Engineer: The target is an anti-sigma factor antagonist from Actinomycetospora, and the binder is a nanobody. What is the site like?

Analyst: It is mostly helical, with leucines among arginines, plus acidic residues in nearby loops. The structures and binding changes here are computational predictions, not observations.

Engineer: The target sequence is: MADLTISTEHAGDEVVVAVGGDLDYDSHTRLEAAIDAALHSAVGGSPGGLVLDLAAVTYCDSCGLRVLLGAHRRATEVGATFALRGAHGQPARALRLTGLDQVFG

The starting nanobody, numbered sequentially along its chain, is: EVQLVESGGGLVQPGGSLTLSCAASGFIFSLRAMAWYRQAPGKKRELVAGINSGGIADYMDSVKGRFTISRDNAKNSVYLQMNSLRAEDTAVYYCATFRLGLGELDDVWGQGTLVTVSS

The two are predicted to dock like this:
């Protein structure tokens, strides 16, 4: 089984959340929590942008896709920009199948 | 009320062919992307092939050139033609569709049809 990895880095006014492994029923809540933390930092308030780096993600099911859609909505609610980068393989195909690749821009 | 019913699974020898069918009801079929997933014992469900409403198909690498997804909007059906079957293709195959509405993603799955590739 592939353990979910999450690391958060700040780059200027952006926060980058790098994700690895499987985004699925078992792991999605940990990513939700990390995104909440990134968007609601007590020190600086909300960042100007949120980037989810999916380069190390090997699997993404519908639970994972819902987390990504929710991240977009929550970034928008706090006035942050939102971007995905690095998706390939199965996760990229899942994004195209559902049309979410066009939603995220 | 949304229903997807798969059929066409069975036992087939390596190198053989099989056509899976999925009959859809309860939604406007021509406007929806459709997909085939499969799940082998002890493995996660994997996306095999998808076809958007415009008929553009996409495939996982290991099945490209062997599998063809197609849709027939008049019959509300999606098909998976599987050629050159291998033991590794043994799995339960599921038909699925997704709805993105009001900022939410809903997914609907059929019950699955078993494909066994064995000599």
């Amino acid at each position: 089984m592939a353990d979910l990895t999450i690391s958060t880095e700040h780059a200027g006014d952006e926060v980058v959340v790098a994700v690895g492994g499987d985004l699925d029923y078992d792991s999605h809540t940990r990513l939700e929590a990390a995104i909440d933390a990134a968007l609601h930092s007590a020190v600086g308030g909300s960042p100007g942008g949120l980037v989810l780096d999916l380069a190390a993600v090997t699997y993404c099911d519908s639970c994972g896709l819902r987390v990504l859609l929710g991240a977009h909505r929550r970034a928008t609610e706090v006035g942050a920009t939102f971007a995905l980068r690095g998706a390939h393989g199965q996760p990229a195909r899942a994004l195209r199948l559902t049309g979410l690749d066009q939603v995220f821009g | 009320e949304v229903q997807l019913v798969e059929s066409g699974g069975g036992l087939v020898q390596p190198g053989g062919s099989l056509t899976l069918s999925c009959a859809a009801s309860g939604f406007i079929f021509s406007l929806r992307a459709m997909a085939w997933y499969r799940q082998a014992p002890g493995k996660k469900r994997e996306l095999v092939a998808g076809i958007n409403s415009g008929g553009i198909a996409d495939y996982m690498d290991s099945v490209k050139g062997r599998f063809t997804i197609s849709r027939d909007n008049a019959k509300n059906s999606v098909y998976l033609q599987m050629n050159s079957l291998r033991a590794e293709d043994t799995a339960v195959y599921y038909c699925a569709t997704f709805r993105l509405g009001l900022g939410e993603l809903d997914d609907v799955w059929g019950q699955g049809t078993l494909v066994t590739v064995s000599s």

Each step mutates the parent, the best design so far. Binder D107, in CDR3, hydrogen-bonds to target S62 and forms a salt bridge with R66. Does D107→E push affinity up or down?

Analyst: Down, by prediction, so the parent stays. The variant can't be placed reliably, which leaves the cause open.

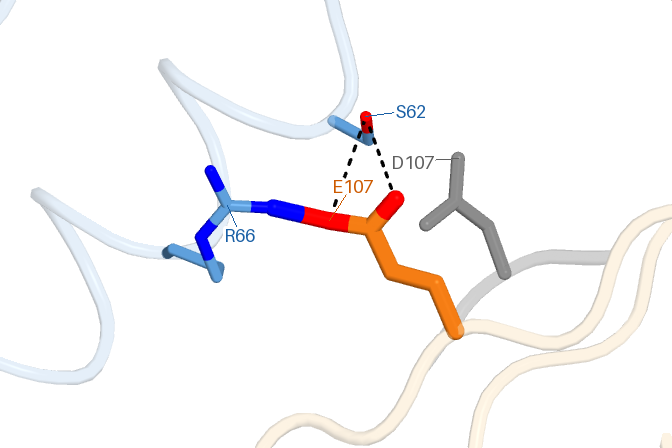
D107→E beside target S62 and R66, with the old side chain gray, the new one orange and target residues blue. Only one of the repeated predictions is pictured each time, with dashes for its possible hydrogen bonds; only those that persist from model to model count as bonds in the text.

Engineer: Could D107→H, replacing that same partner of target S62 and R66, weaken the interaction?

Analyst: Yes, a large loss is predicted. There is no dependable structure, but histidine lacks the negative charge that presumably suits target R66.

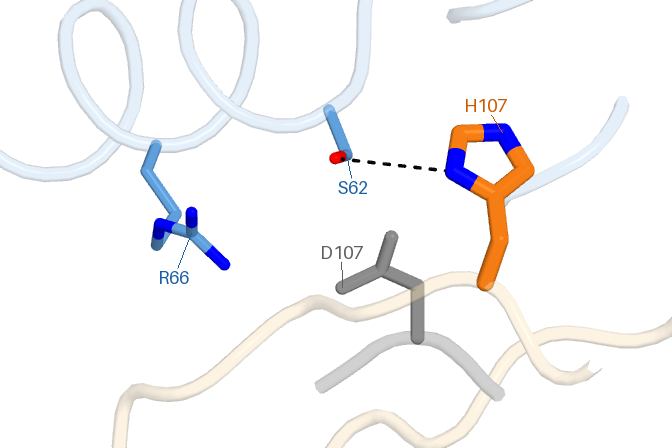
D107→H beside target S62 and R66.

Engineer: Binder G103, in CDR3, only grazes target L69 and R73. Could G103→Q boost binding?

Analyst: Yes, it is expected to. Glutamine rests against target R73, probably covering surface that glycine, with no side chain, cannot. This becomes the parent.

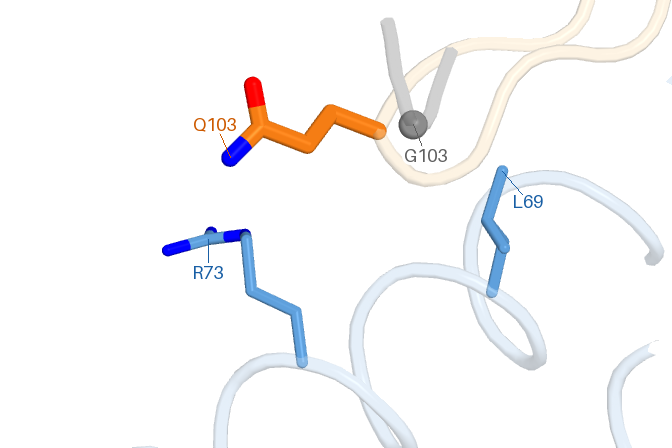
G103→Q beside target L69 and R73.

Engineer: In this parent, binder D107 hydrogen-bonds to target S62. Is binding impaired by D107→E here?

Analyst: Yes, predicted binding is impaired. Glutamate keeps that bond and adds a salt bridge to target R66, but binder framework residue Y37 loses its contact with target L97. The longer side chain may shift the fit. D107 stays.

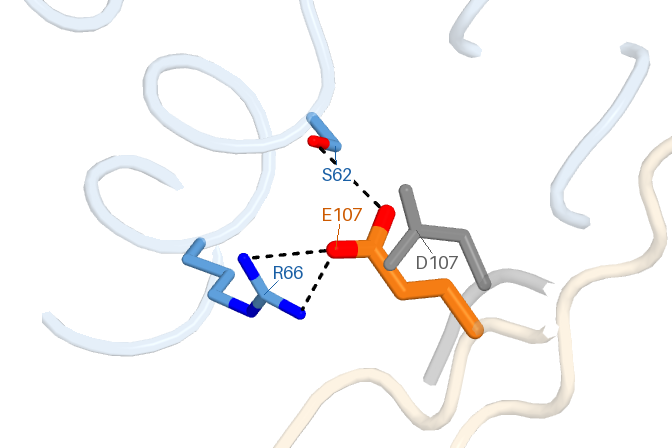
D107→E near target S62 and R66.

Engineer: In CDR3, binder F98 lies against target L97 and T98, and binder L100 against target L100 and V103. Would F98→V + L100→H count as affinity maturation?

Analyst: No, computed affinity erodes sharply, and no trustworthy binding geometry emerges. Shrinking one side chain and making the other more polar probably spoils hydrophobic packing, though their effects can't be separated.

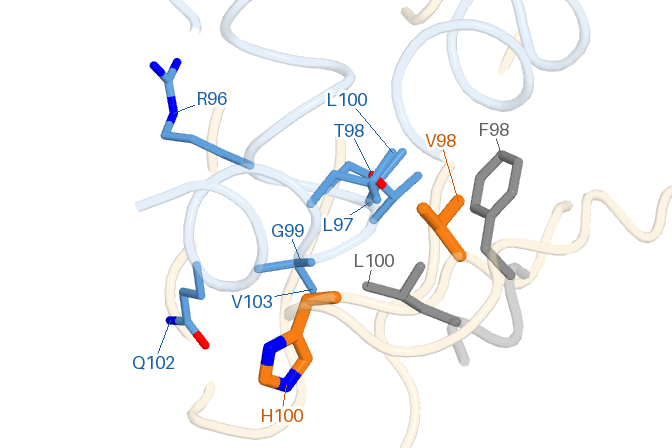
F98→V + L100→H laid onto the parent's pose, near target L97, T98, L100 and V103.

Engineer: Binder Q103 touches target R73, and binder D107 bonds to target S62. Which way does Q103→W + D107→E move affinity?

Analyst: Up, in the model, and both mutations carry forward. Tryptophan spreads over target H72, R73 and T76, while glutamate keeps the S62 bond and pairs with R66. Since D107→E alone hurt this parent, the gain probably comes from the broad ring lying along the helix.

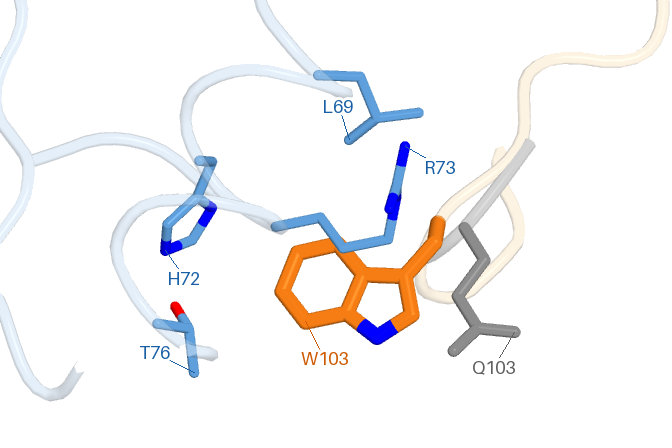
Q103→W beside target L69, H72, R73 and T76.

Engineer: Binder W103 now covers that patch, and its neighbor E104 just brushes target L69. Could W103→G + E104→I weaken the interaction?

Analyst: Yes, it is predicted to weaken greatly. Glycine offers only a backbone hydrogen bond to target R73, and isoleucine hardly reaches L69. Binder L105 gains packing against target R66, while binder Y37 leaves target L97. Losing the ring is a plausible cause, but this pair doesn't isolate it.

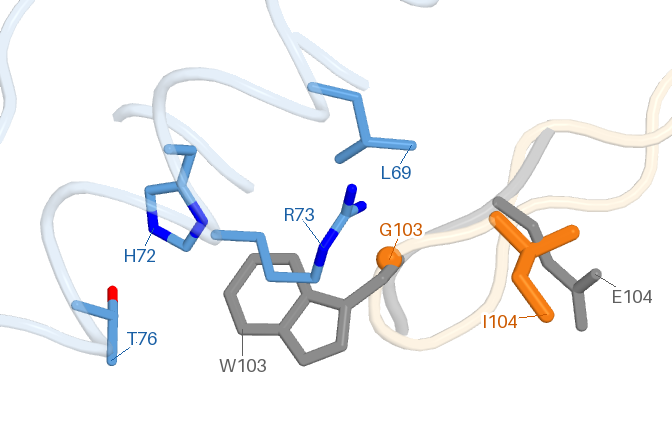
W103→G + E104→I beside target L69, H72, R73 and T76.

Engineer: Binder I56, in CDR2, has no lasting target contact, whereas W103 meets target H72, R73 and T76. Could I56→T + W103→G boost binding?

Analyst: No, modelled binding falls steeply, and the binder's placement is uncertain. Two heavy losses now share W103→G, which casts suspicion on it.

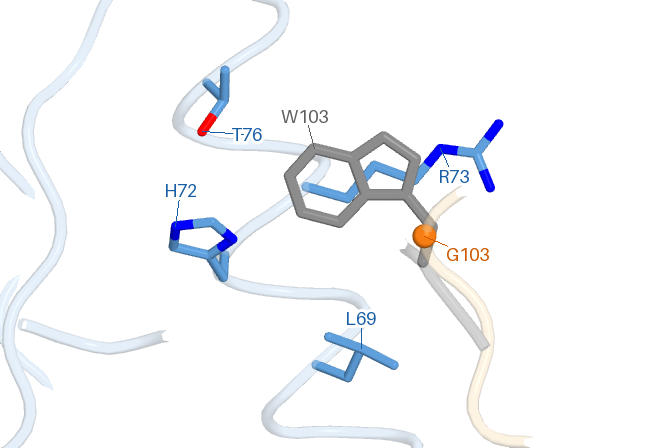
W103→G beside target L69, H72, R73 and T76.

Engineer: Binder A33, in CDR1, skims target L97, as binder E104 does target L69. Would A33→V + E104→I mature affinity?

Analyst: No, predicted affinity erodes badly. Valine packs against target L97, isoleucine stays marginal, and binder L47 gains a backbone hydrogen bond to target R93. These contacts don't explain the loss.

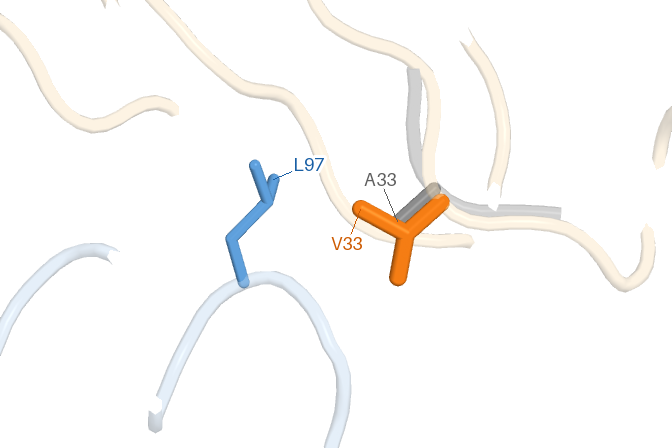
A33→V beside target L97.

Engineer: Does W103→L, replacing the binder's ring on target H72, R73 and T76, send affinity up or down?

Analyst: Far down, by prediction. Leucine holds only target R73, although binder A33 gains contact with target L97. Hydrophobicity alone seems insufficient without tryptophan's wide, flat surface. The parent stands.

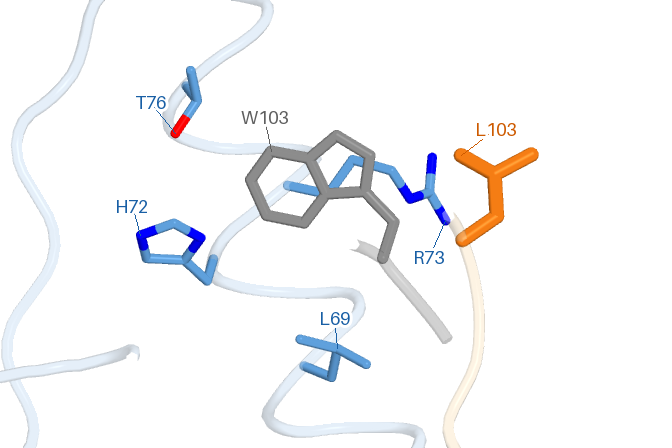
W103→L beside target L69, H72, R73 and T76.

Engineer: Binder S53, in CDR2, makes no consistent contact with the target. Could S53→V weaken the interaction?

Analyst: Unlikely; it is predicted to strengthen it, and V53 joins the parent. Valine makes no consistent contact either, but binder framework residue L47 gains a backbone hydrogen bond to target R93 and packing against A94. The benefit may be indirect, through how the binder sits.

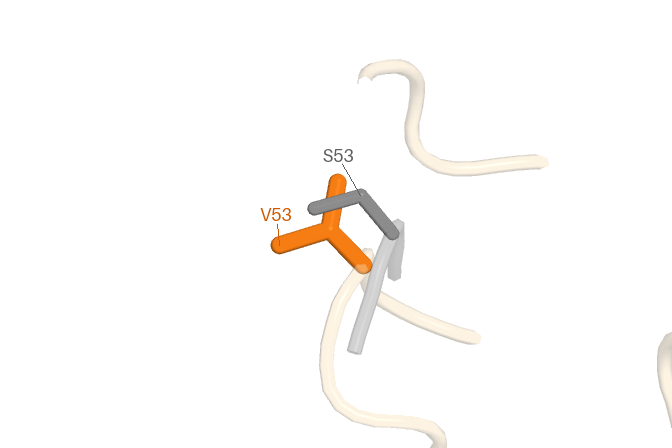
S53→V, with no target residue close enough to be drawn.

Engineer: In the new parent, binder W103 rests on target L69, H72 and R73. Could W103→G alone boost binding?

Analyst: No, computed binding drops heavily. Glycine makes a backbone hydrogen bond to target R73, and binder L105 gains packing against target R66, but neither appears to replace the ring. This time the mutation's cost is isolated.

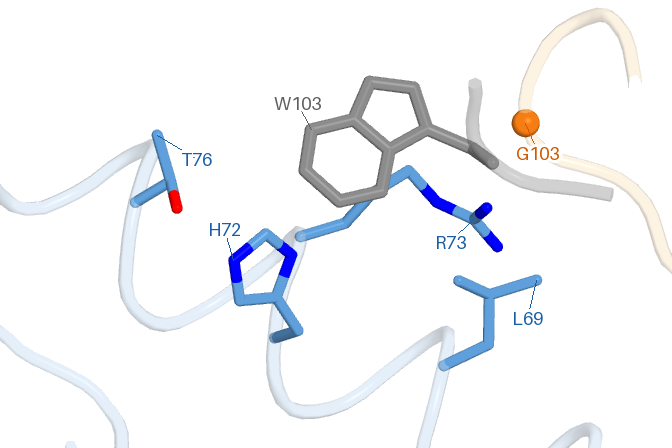
W103→G near target L69, H72, R73 and T76.

Engineer: Binder L105, in CDR3, contacts target L65 and T98 and has a backbone hydrogen bond to R66. Binder E107 engages target S62 and R66. Is binding impaired by L105→S + E107→S?

Analyst: Yes, severely in the prediction, with no reliable arrangement of the complex. The serines remove both hydrophobic bulk and a negative charge, and either loss could matter.

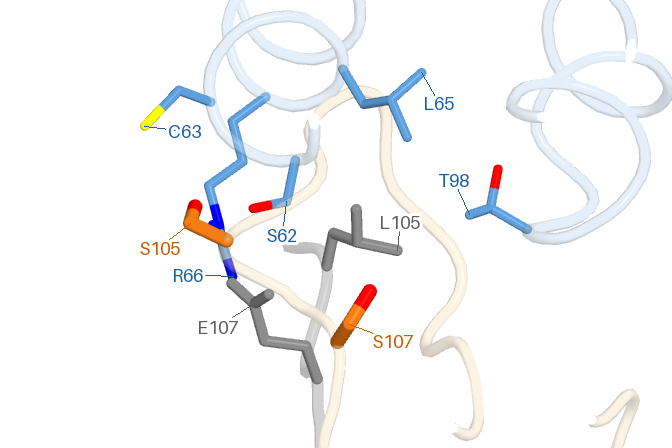
L105→S + E107→S laid onto the parent's pose, near target S62, L65, R66 and T98.

Engineer: Would E107→R, at the binder's hydrogen bond to target S62 and salt bridge with R66, be affinity-maturing?

Analyst: No, expected affinity is far lower. The structure is uncertain, but a positive charge facing target R66 would plausibly turn attraction into repulsion.

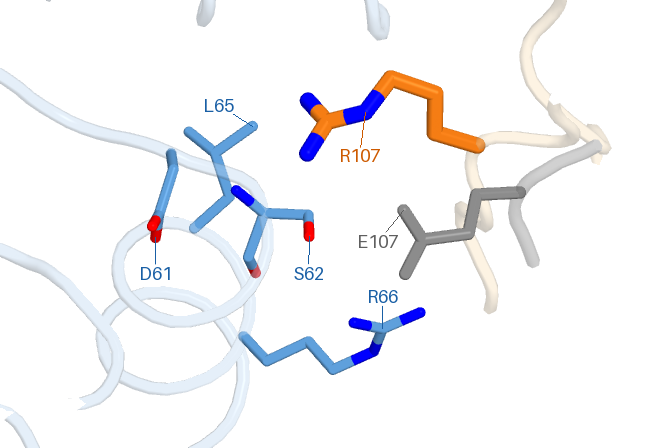
E107→R laid onto the parent's pose, near target D61, S62, L65 and R66.

Engineer: Binder E104 still only grazes target L69. Does E104→I by itself raise or lower affinity?

Analyst: Neither, it seems; predicted affinity is about level, and the parent stays. Isoleucine also only grazes target L69, while binder L105 gains packing against target R66. This suggests that W103→G and A33→V drove the losses when each was paired with it, although those steps had a different parent.

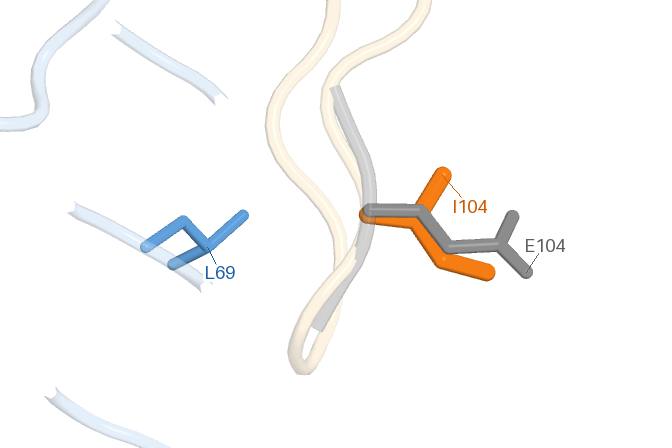
E104→I beside target L69.

Engineer: Binder R32, in CDR1, has no stable target contact, while W103 touches target L69, H72 and R73. Could R32→Y + W103→G weaken the interaction?

Analyst: Yes, the model has it weaker. Tyrosine finds no steady partner, glycine scarcely reaches target L69 and R73, and binder L100 loses target V103. The drop is milder than with W103→G alone, so R32→Y may compensate somewhat, but the contacts don't show how.

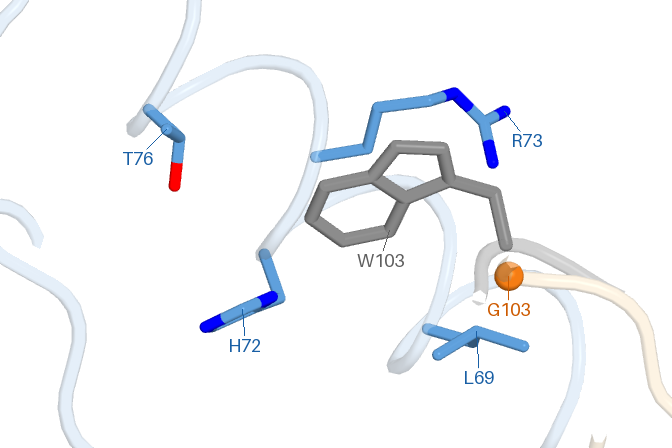
W103→G with target L69, H72, R73 and T76.

Engineer: With binder W103 on target L69, H72 and R73, could W103→L boost this parent's binding?

Analyst: No, predicted binding is much reduced. Leucine again reaches only target R73, and is probably too small to span the patch.

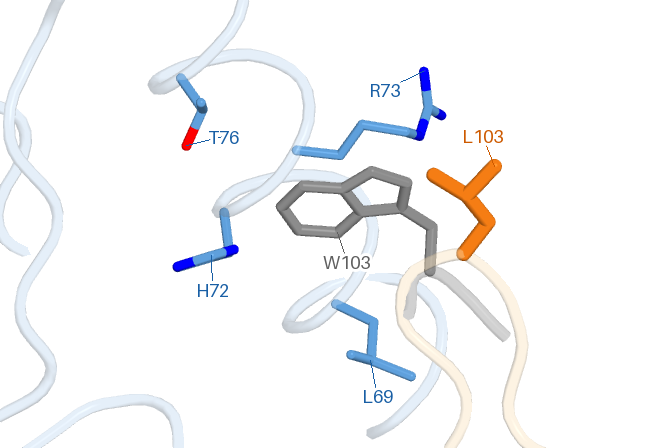
W103→L near target L69, H72, R73 and T76.

Engineer: Which design comes out best overall?

Analyst: The one carrying S53→V + G103→W + D107→E. It is predicted to bind far better than the start, with a confidently modelled interface. Its sequence is: EVQLVESGGGLVQPGGSLTLSCAASGFIFSLRAMAWYRQAPGKKRELVAGINVGGIADYMDSVKGRFTISRDNAKNSVYLQMNSLRAEDTAVYYCATFRLGLWELDEVWGQGTLVTVSS

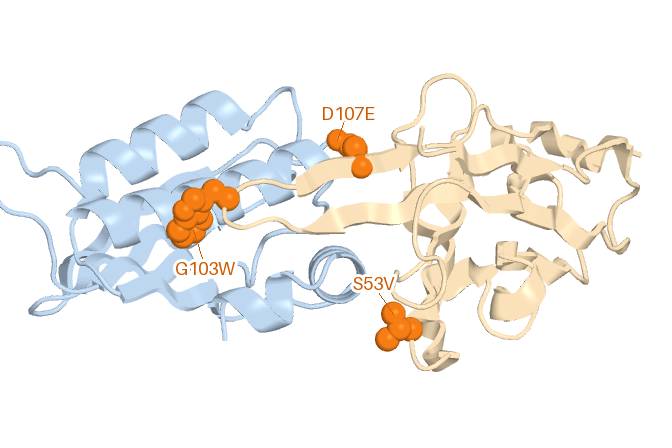
The whole final complex, with the target pale blue, the binder pale orange and side chains that differ from the start as orange spheres.

Engineer: What does this target want from a binder?

Analyst: The predictions favor a broad aromatic side chain at binder position 103, against target L69, H72 and R73. Tryptophan does best of those tried, and glycine and leucine fall well short. They also favor an acid at binder 107, facing target S62 and R66. The best design has glutamate, but aspartate wins both direct comparisons, and it is untested alongside the tryptophan.

Bulky hydrophobic residues seem preferred at binder F98, L100 and L105, over the target's leucine-rich surface, though that evidence comes from paired mutations. Valine is favored at binder 53, apparently indirectly, while 104 accepts glutamate or isoleucine.

The modelled interface also extends beyond CDR3. Binder K44 pairs with target D22 and D24, binder D58 pairs with target R96, and binder A35, Y37 and L47 gather around target L97, although no step tests those positions. The predictions argue against shrinking binder 103, putting histidine or arginine at 107, stripping CDR3 of its hydrophobic side chains and, less certainly, placing valine at 33.